# An antibody Fv against single-stranded DNA-binding protein

The target was single-stranded DNA-binding protein from Gammaproteobacteria: MAQRGVNKVILIGTLGQDPEIRYIPNGGAVGRLSIATNESWRDKQTGQQKEQTEWHKVVLFGKLAEIASEYLRKGSQVGTVANSR

The starting Fv, numbered sequentially along each chain, was: VH: EVKLEESGGGLVQPGGSMKLSCAASGFTFSDHQMDWVRQSPEKGLEWVAEIESKRLGGATNYAESVKGRFTISRDDSRSVVYLQMNNLKPEDTGIYYCTGRRGRYWGQGTTLTVSS VL: DIVLTQSPASLAVSLGQRATISCRASESFLNSPFSPLNWFQQKAGQPPKFLIYAASNLASGVPARFSGSGSGTDFSLIIHPVEEDDTAVYFCQQLVSDHPTFGGGTKLEIK

A model of the two together, with the target as the first chain:
Amino acid sequence: MAQRGVNKVILIGTLGQDPEIRYIPNGGAVGRLSIATNESWRDKQTGQQKEQTEWHKVVLFGKLAEIASEYLRKGSQVGTVANSR
Amino acid sequence: EVKLEESGGGLVQPGGSMKLSCAASGFTFSDHQMDWVRQSPEKGLEWVAEIESKRLGGATNYAESVKGRFTISRDDSRSVVYLQMNNLKPEDTGIYYCTGRRGRYWGQGTTLTVSS
Amino acid sequence: DIVLTQSPASLAVSLGQRATISCRASESFLNSPFSPLNWFQQKAGQPPKFLIYAASNLASGVPARFSGSGSGTDFSLIIHPVEEDDTAVYFCQQLVSDHPTFGGGTKLEIK
């Protein structure tokens, strides 16, 4: 386990589209979220602020997939845990 | 405009039965889960039962306190959700709300009183 | 079942100031990519009204002076600036488990 410096970042993400959901009769609901996260830092060479958007595909199952399809839509903010490097 | 309108509440003796109805309009009823939630001074807000859309499997689920006594059902052609309540107990007393989209929409509630 | 503990049970806040209402869950939501925690407002004689979903998203028509935050086990509803119309009881609700549960409510009064 890496010890020095916390390697987890909690980032606010935003859905890029409405959740996709399918029902599998023997496996329940399956949903997919497309989540954008932004990070920023200062570029030491130029002194300018830098921003980066990362996209995450998240698969949900069961009740959580059903809830996501009812509540979330393009533009909804969600919490996401990401490891920083 | 979304509207949920409950009916069927009233006074009933312990051990009795009652059927609640909730008429829905203003959204595509058949696409969404419907729930019953009740409220009393003693227990606050308490989820009672749910019924998922048929497209997502149509599953029902119940609070442990009402399982075996209550039955939720829906009629998508009439946009109505029902709650059949049997073997009623004084602790079932409260205001019963019909909710849609997992709490996004609420009706005005119908009052059930279970008392001798 | 997940127990939601709200605090305080009641508070009185001066007009224009900040009200903060806490909801603590008995189990963490961190294993979920979003926190299915909702907030509702209930005025006397009315049904609950949908305010905030997924911890921090305002429902349609809700004024921007309402906000939600939190993750894991600790969630907050913040009202700033508080207005006369905000007198109500506020409830949190979780949809993480198969059996949704509500907090016990927090009564807000404007003094």
């Amino acid at each position: 386990m890496a010890q020095r410096g916390v390697n987890k970042v909690i980032l606010i993400g935003t859905l890029g589209q409405d959740p996709e959901i399918r029902y599998i009769p023997n496996g329940g609901a399956v949903g997919r979220l497309s989540i954008a996260t932004n990070e920023s830092w200062r570029d030491k060479q130029t002194g300018q602020q830098k921003e980066q958007t990362e996209w995450h595909k998240v698969v949900l199952f069961g009740k959580l997939a059903e809830i996501a399809s009812e509540y979330l839509r393009k533009g909804s903010q969600v919490g996401t845990v990401a490891n920083s490097r | 405009e979304v509207k949920l309108e409950e009916s069927g509440g009233g006074l009933v003796q312990p051990g009795g039965s009652m059927k609640l109805s909730c008429a829905a309009s203003g959204f595509t009823f058949s696409d969404h889960q419907m729930d019953w939630v009740r409220q009393s001074p003693e227990k606050g807000l308490e989820w009672v039962a749910e019924i998922e859309s048929k497209r997502l499997g149509g599953a029902t689920n119940y609070a442990e306190s009402v399982k075996g006594r209550f039955t939720i059902s829906r009629d998508d052609s009439r946009s109505v959700v029902y709650l059949q309540m049997n073997n009623l107990k004084p602790e079932d007393t409260g205001i019963y709300y019909c909710t849609g989209r997992r709490g996004r929409y609420w009706g005005q509630g119908t009052t059930l009183t279970v008392s001798s | 079942d997940i127990v939601l503990t709200q605090s305080p049970a009641s508070l009185a806040v001066s007009l224009g100031q900040r009200a903060t209402i806490s909801c603590r869950a008995s189990e963490s939501f961190l294993n979920s990519p979003f926190s299915p925690l909702n907030w509702f407002q209930q005025k006397a004689g009315q049904p609950p009204k949908f305010l905030i979903y997924a911890a921090s998203n305002l429902a349609s028509g809700v004024p921007a002076r309402f906000s939600g935050s939190g993750s894991g086990t600790d969630f907050s509803l913040i009202i700033h600036p508080v207005e006369e119309d905000d007198t109500a009881v506020y409830f949190c609700q979780q949809l993480v488990s198969d059996h949704p549960t509500f907090g016990g409510g927090t009564k807000l009064e404007i003094k």

Every structure and binding effect described here was predicted by computation, not measured.

## Heavy CDR-H2 and the light-chain surface

The first variant carried heavy L56M, in CDR-H2, where the leucine had rested against target Y23 and E66. Its predicted effect was to improve binding over the starting design. Methionine kept both neighbours, reached target G28, A29 and G62, and formed a backbone hydrogen bond with G28. Its longer, unbranched side chain probably followed this surface more closely. The variant became the incumbent, the design on which further swaps were made.

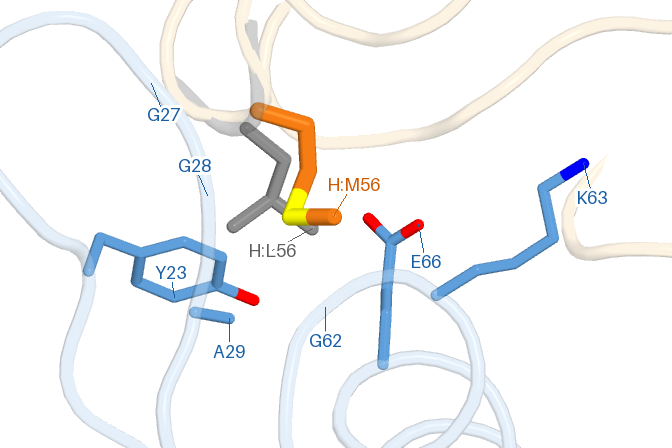
Heavy L56M near target Y23, G28, A29, G62 and E66, with the old binder laid onto the new pose, the old side chain gray, the new one orange and the target blue. Throughout, dashed lines are the polar contacts of just the one model drawn; the text counts only contacts that most of the models share.

Light N57H changed a CDR-L2 asparagine that lay against target S76 and Q77 and hydrogen-bonded to the Q77 backbone. The modelled interaction kept roughly the incumbent's strength. Histidine gave up target Q77 but hydrogen-bonded to S76, so one polar contact may have replaced another. The swap was not kept.

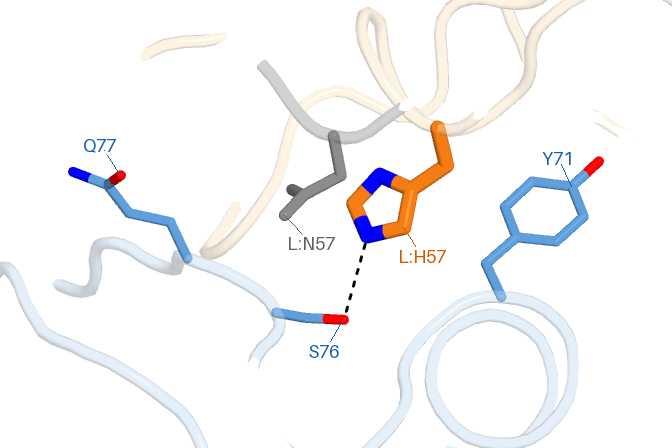
Light N57H beside target Y71, S76 and Q77.

Heavy G57A/light L95I altered a CDR-H2 glycine that grazed target G27 and G28, and a CDR-L3 leucine seated on target I67 and Y71. With both in place, the target was predicted to be engaged about as well as by the incumbent. Alanine remained at the fringe, and isoleucine preserved the leucine's hydrophobic contacts, which likely explained the tolerance. Neither swap went forward.

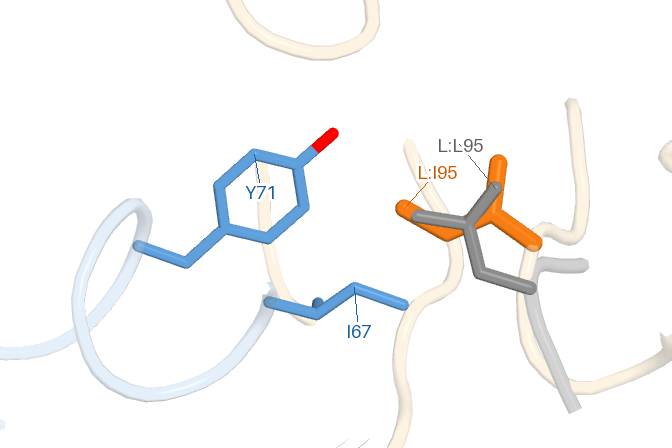
Light L95I against target I67 and Y71.

## Light CDR-L1 and the neighbouring framework

Light P33S/F34L replaced adjacent CDR-L1 residues. The proline had covered target V58, L60 and L64, and the phenylalanine had nestled among target L64, I67, A68, L72 and V78. The computed result was a large loss of binding relative to the incumbent, and no reliable pose emerged. A polar serine and a smaller leucine probably covered this hydrophobic patch poorly, though their effects could not be separated.

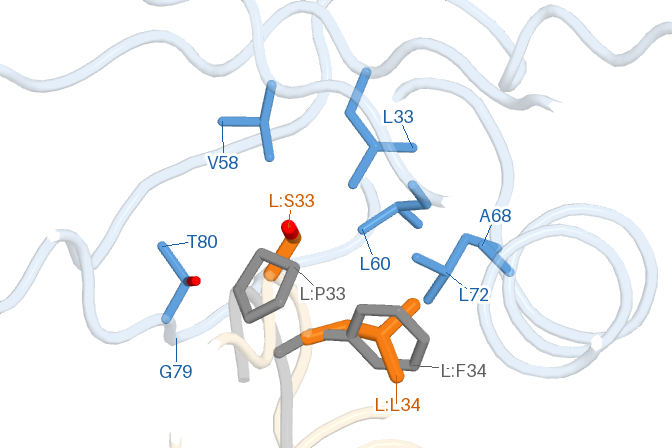
Light P33S/F34L with target V58, L60, A68 and L72.

Light P33Q changed only the proline over target V58, L60 and L64. With it, the binder was predicted to grip the target far worse, and it could not be placed with confidence. Proline offers a compact nonpolar ring and restricts the backbone, so the flexible, polar glutamine may have cost both packing and loop shape.

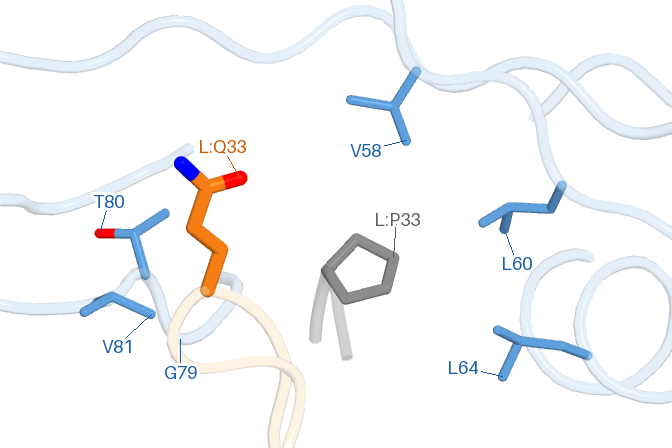
Light P33Q laid onto the earlier pose, near target V58, L60 and L64.

Light Y53F removed the hydroxyl from a framework tyrosine that leaned on target Y71 and L72 and hydrogen-bonded to S76. If this swap were made, binding would be expected to suffer severely. The model gave no trustworthy arrangement to inspect, but because the ring remained, the missing hydrogen bond was the likeliest cause.

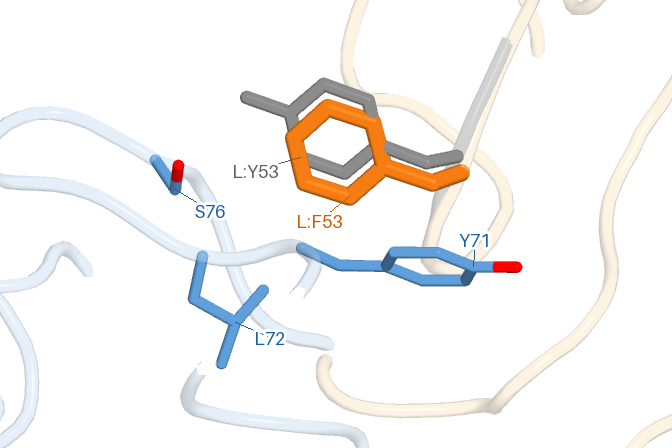
Light Y53F laid onto the earlier pose, with target Y71, L72 and S76.

## Heavy CDR-H2 and the other loops

Heavy R55E reversed the charge of a CDR-H2 arginine that lay against target Y23 and hydrogen-bonded to it. Its predicted effect was to reduce binding sharply, leaving the pose uncertain. A cation can interact favourably with an aromatic face, and the shorter, negative glutamate probably offered no substitute.

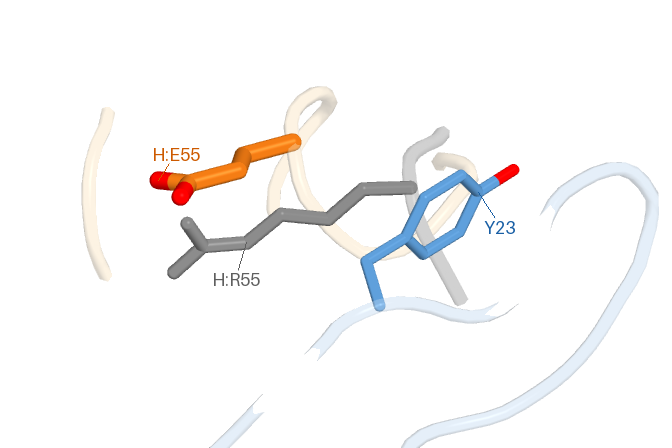
Heavy R55E beside target Y23.

Light L30M/P36R, in CDR-L1, changed a leucine touching target V81 and a proline that only brushed target I67. The modelled interaction lost much of its strength against the incumbent, and no dependable pose was found. Removing the proline may have reshaped the loop or brought a charge too near the hydrophobic patch, but neither swap was tested alone.

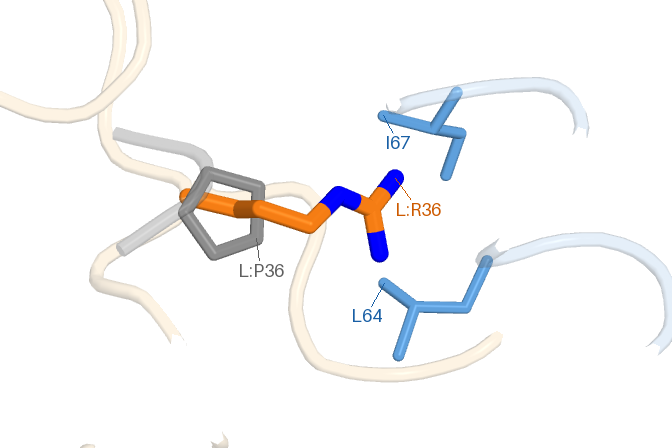
Light P36R laid onto the earlier pose, near target L64 and I67.

Heavy R55Y/light S32R replaced the arginine on target Y23 and a CDR-L1 serine that skimmed target L64 and G79. With these in place, predicted engagement was far worse than the incumbent's, and the binding geometry was unresolved. Either losing the cation at target Y23 or crowding the light loop with a bulky charge could have been responsible.

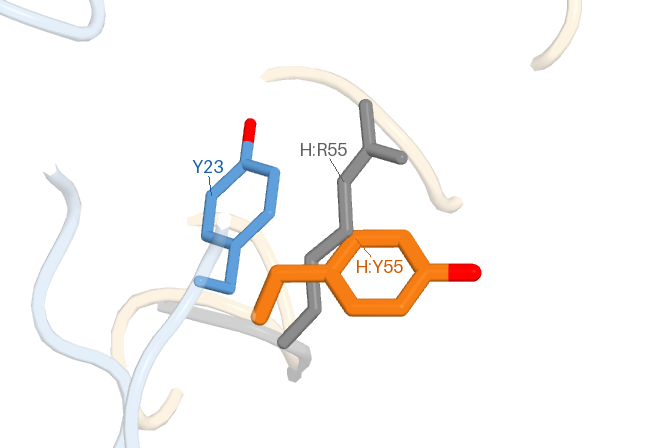
Heavy R55Y next to target Y23.

Heavy R55G/R101Y removed the same side chain from target Y23 and changed a CDR-H3 arginine that formed a salt bridge with target E70. The computed result was a large loss of binding, without a credible pose. Glycine could not have reproduced the side-chain contact with target Y23, although the new tyrosine might also have fitted badly.

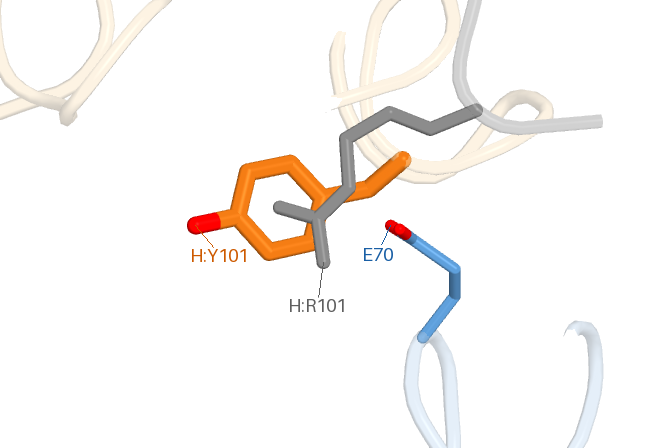
Heavy R101Y beside target E70.

Heavy M56Y/light Y53W enlarged two residues: the methionine spanning target Y23, G28, A29, G62 and E66, and the tyrosine at target Y71, L72 and S76. This binder was predicted to grip far worse, and its placement was unreliable. Either ring may have been too bulky, and tryptophan also lacked the hydroxyl that had bonded to target S76.

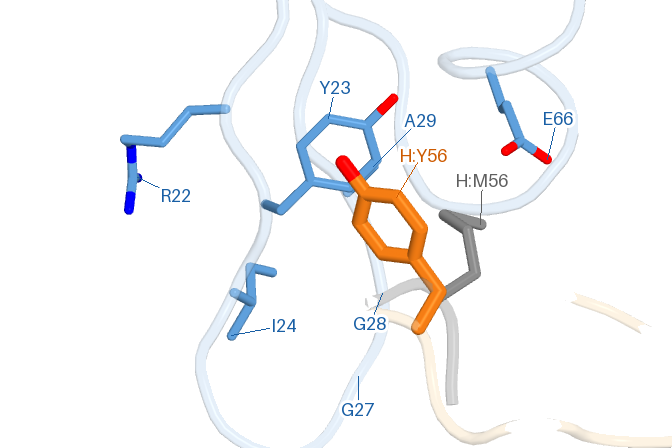
Heavy M56Y laid onto the earlier pose, among target Y23, G28, A29 and E66.

Heavy R55K exchanged the arginine that touched and hydrogen-bonded to target Y23 for another cation. If it were made, binding would be expected to stay essentially unchanged. Lysine lost the hydrogen bond but still lay against the tyrosine. Together with the earlier swaps here, this suggested that a long, positive side chain mattered more than that bond. The incumbent still carried only heavy L56M.

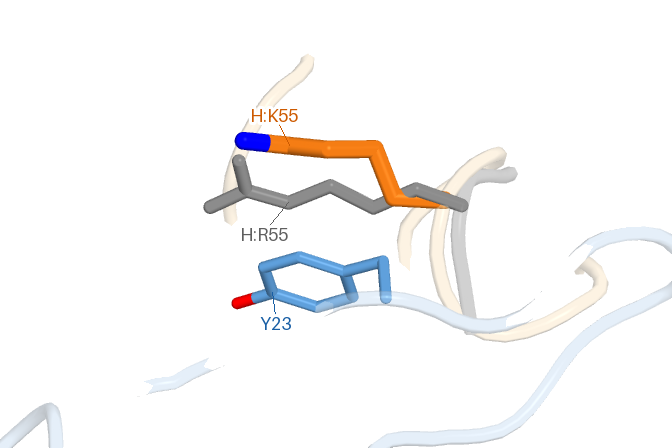
Heavy R55K against target Y23.

## Heavy CDR-H3 and the target helix

Heavy R104K changed a CDR-H3 arginine that hydrogen-bonded to the target E70 backbone, touched Y71 and sat near the like-charged R73. Its predicted effect was to improve binding over the incumbent. Lysine kept both favourable contacts and, in this model, no longer lay close to target R73, so reduced repulsion was a plausible reason. The swap joined heavy L56M in the new incumbent.

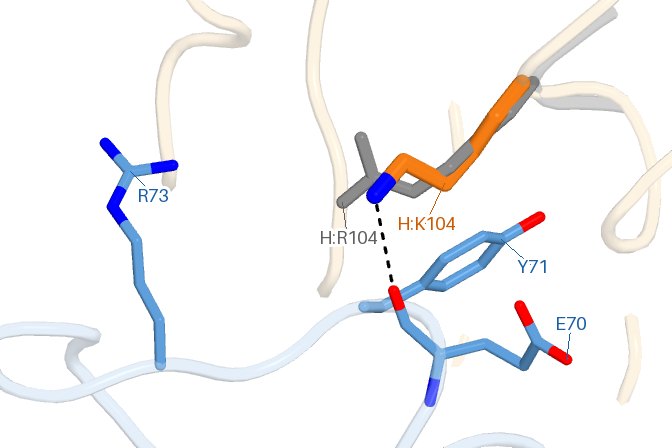
Heavy R104K with target E70, Y71 and R73.

Heavy R101G removed a side chain that, in this incumbent, rested on target E70 and hydrogen-bonded to its backbone. The modelled interaction kept about the same strength. Glycine made a backbone hydrogen bond to target Y71, while heavy H32 lost its bond to target E70. The arginine appeared dispensable, perhaps because the new bond offset the losses. The incumbent stayed as it was.

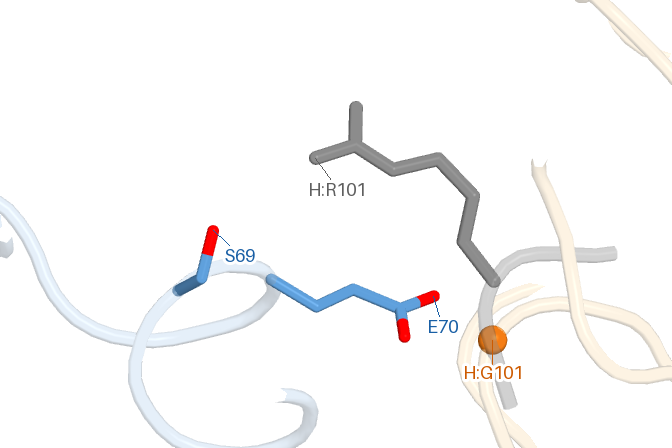
Heavy R101G near target S69 and E70.

Heavy R101G/R102Y repeated that swap and also replaced the next arginine, which had a salt bridge to target E66, contact with I67 and a backbone hydrogen bond to Y71. With both in place, the target was predicted to be engaged better than by the incumbent. Tyrosine lay across target K63, E66 and I67, hydrogen-bonded to E66 and kept the bond to Y71. Heavy K104 gained a salt bridge to target E70 and a backbone bond to Y71, while heavy M56 lost its bond to target G28.

Because glycine alone had been neutral, the tyrosine probably supplied the gain by covering more of the helix, though it may have needed the room glycine left. Both swaps entered the incumbent.

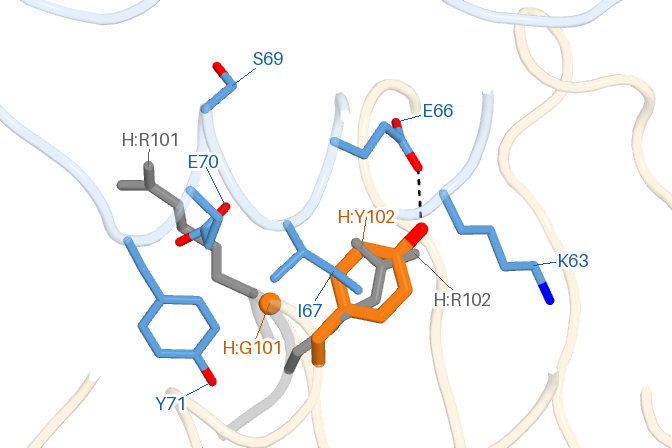
Heavy R101G/R102Y along target K63, E66, I67, E70 and Y71.

Heavy Y102M/light P33D changed the tyrosine on target K63, E66 and I67, and the proline on target V58, L60 and L64. This binder was predicted to grip worse. Methionine retained the helix packing but not the hydrogen bond to target E66, and aspartate lost target L64 while putting a charge on a nonpolar surface. Either could have contributed, and neither was kept.

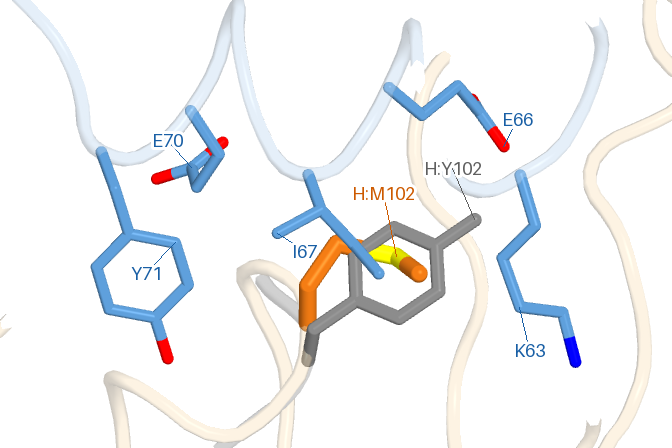
Heavy Y102M with target K63, E66, I67 and E70.

Heavy Y102K/Y105F replaced that same helix-covering tyrosine and another in CDR-H3 that scarcely reached target E70. If these swaps were made, binding would be expected to weaken. Lysine formed a salt bridge with target E66 but lost contact with K63, and phenylalanine remained peripheral. Heavy G101 and K104 both lost their backbone bonds to target Y71. A charge pair apparently did not make up for poorer seating of the loop, although neither swap was isolated. The incumbent stood.

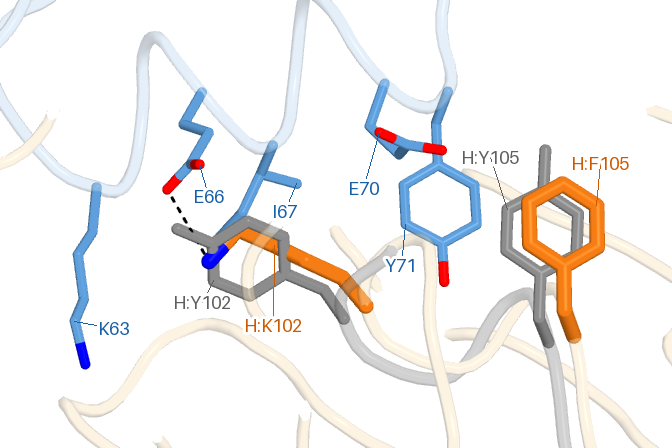
Heavy Y102K/Y105F near target K63, E66, I67, E70 and Y71.

## The whole interface

The best design carried heavy L56M/R101G/R102Y/R104K with an unchanged light chain. It was predicted to bind far better than the start, with moderate confidence in the modelled interface.

Its sequence was: VH: EVKLEESGGGLVQPGGSMKLSCAASGFTFSDHQMDWVRQSPEKGLEWVAEIESKRMGGATNYAESVKGRFTISRDDSRSVVYLQMNNLKPEDTGIYYCTGGYGKYWGQGTTLTVSS VL: DIVLTQSPASLAVSLGQRATISCRASESFLNSPFSPLNWFQQKAGQPPKFLIYAASNLASGVPARFSGSGSGTDFSLIIHPVEEDDTAVYFCQQLVSDHPTFGGGTKLEIK

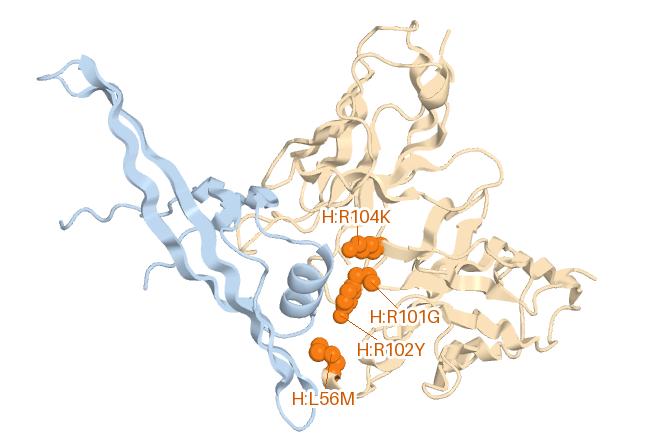
The final complex, with the target pale blue, the binder pale orange and the side chains of heavy L56M/R101G/R102Y/R104K as orange spheres.

Along the target helix from K63 to Y71, the predictions favoured a CDR-H3 with fewer arginines. They preferred tyrosine at heavy 102, for packing plus a hydrogen bond, alongside glycine at heavy 101 and lysine at heavy 104. That lysine paired with target E70 but was again near target R73 in the final model, so relief of repulsion remained a tentative explanation. Around target Y23, they favoured a flexible methionine at heavy 56 and a long cation, arginine or lysine, at heavy 55.

On the light chain, the predictions favoured keeping P33 and F34 over the target's hydrophobic patch, and Y53 with its hydroxyl directed at target S76. Light 57 tolerated histidine, and light 95 accepted either leucine or isoleucine. The clearest things to avoid were a polar replacement for light P33, loss of the light Y53 hydroxyl and a negative charge at heavy 55. Larger rings at heavy 56 or light 53, and new arginines in CDR-L1, were also disfavoured, though only on the evidence of paired swaps.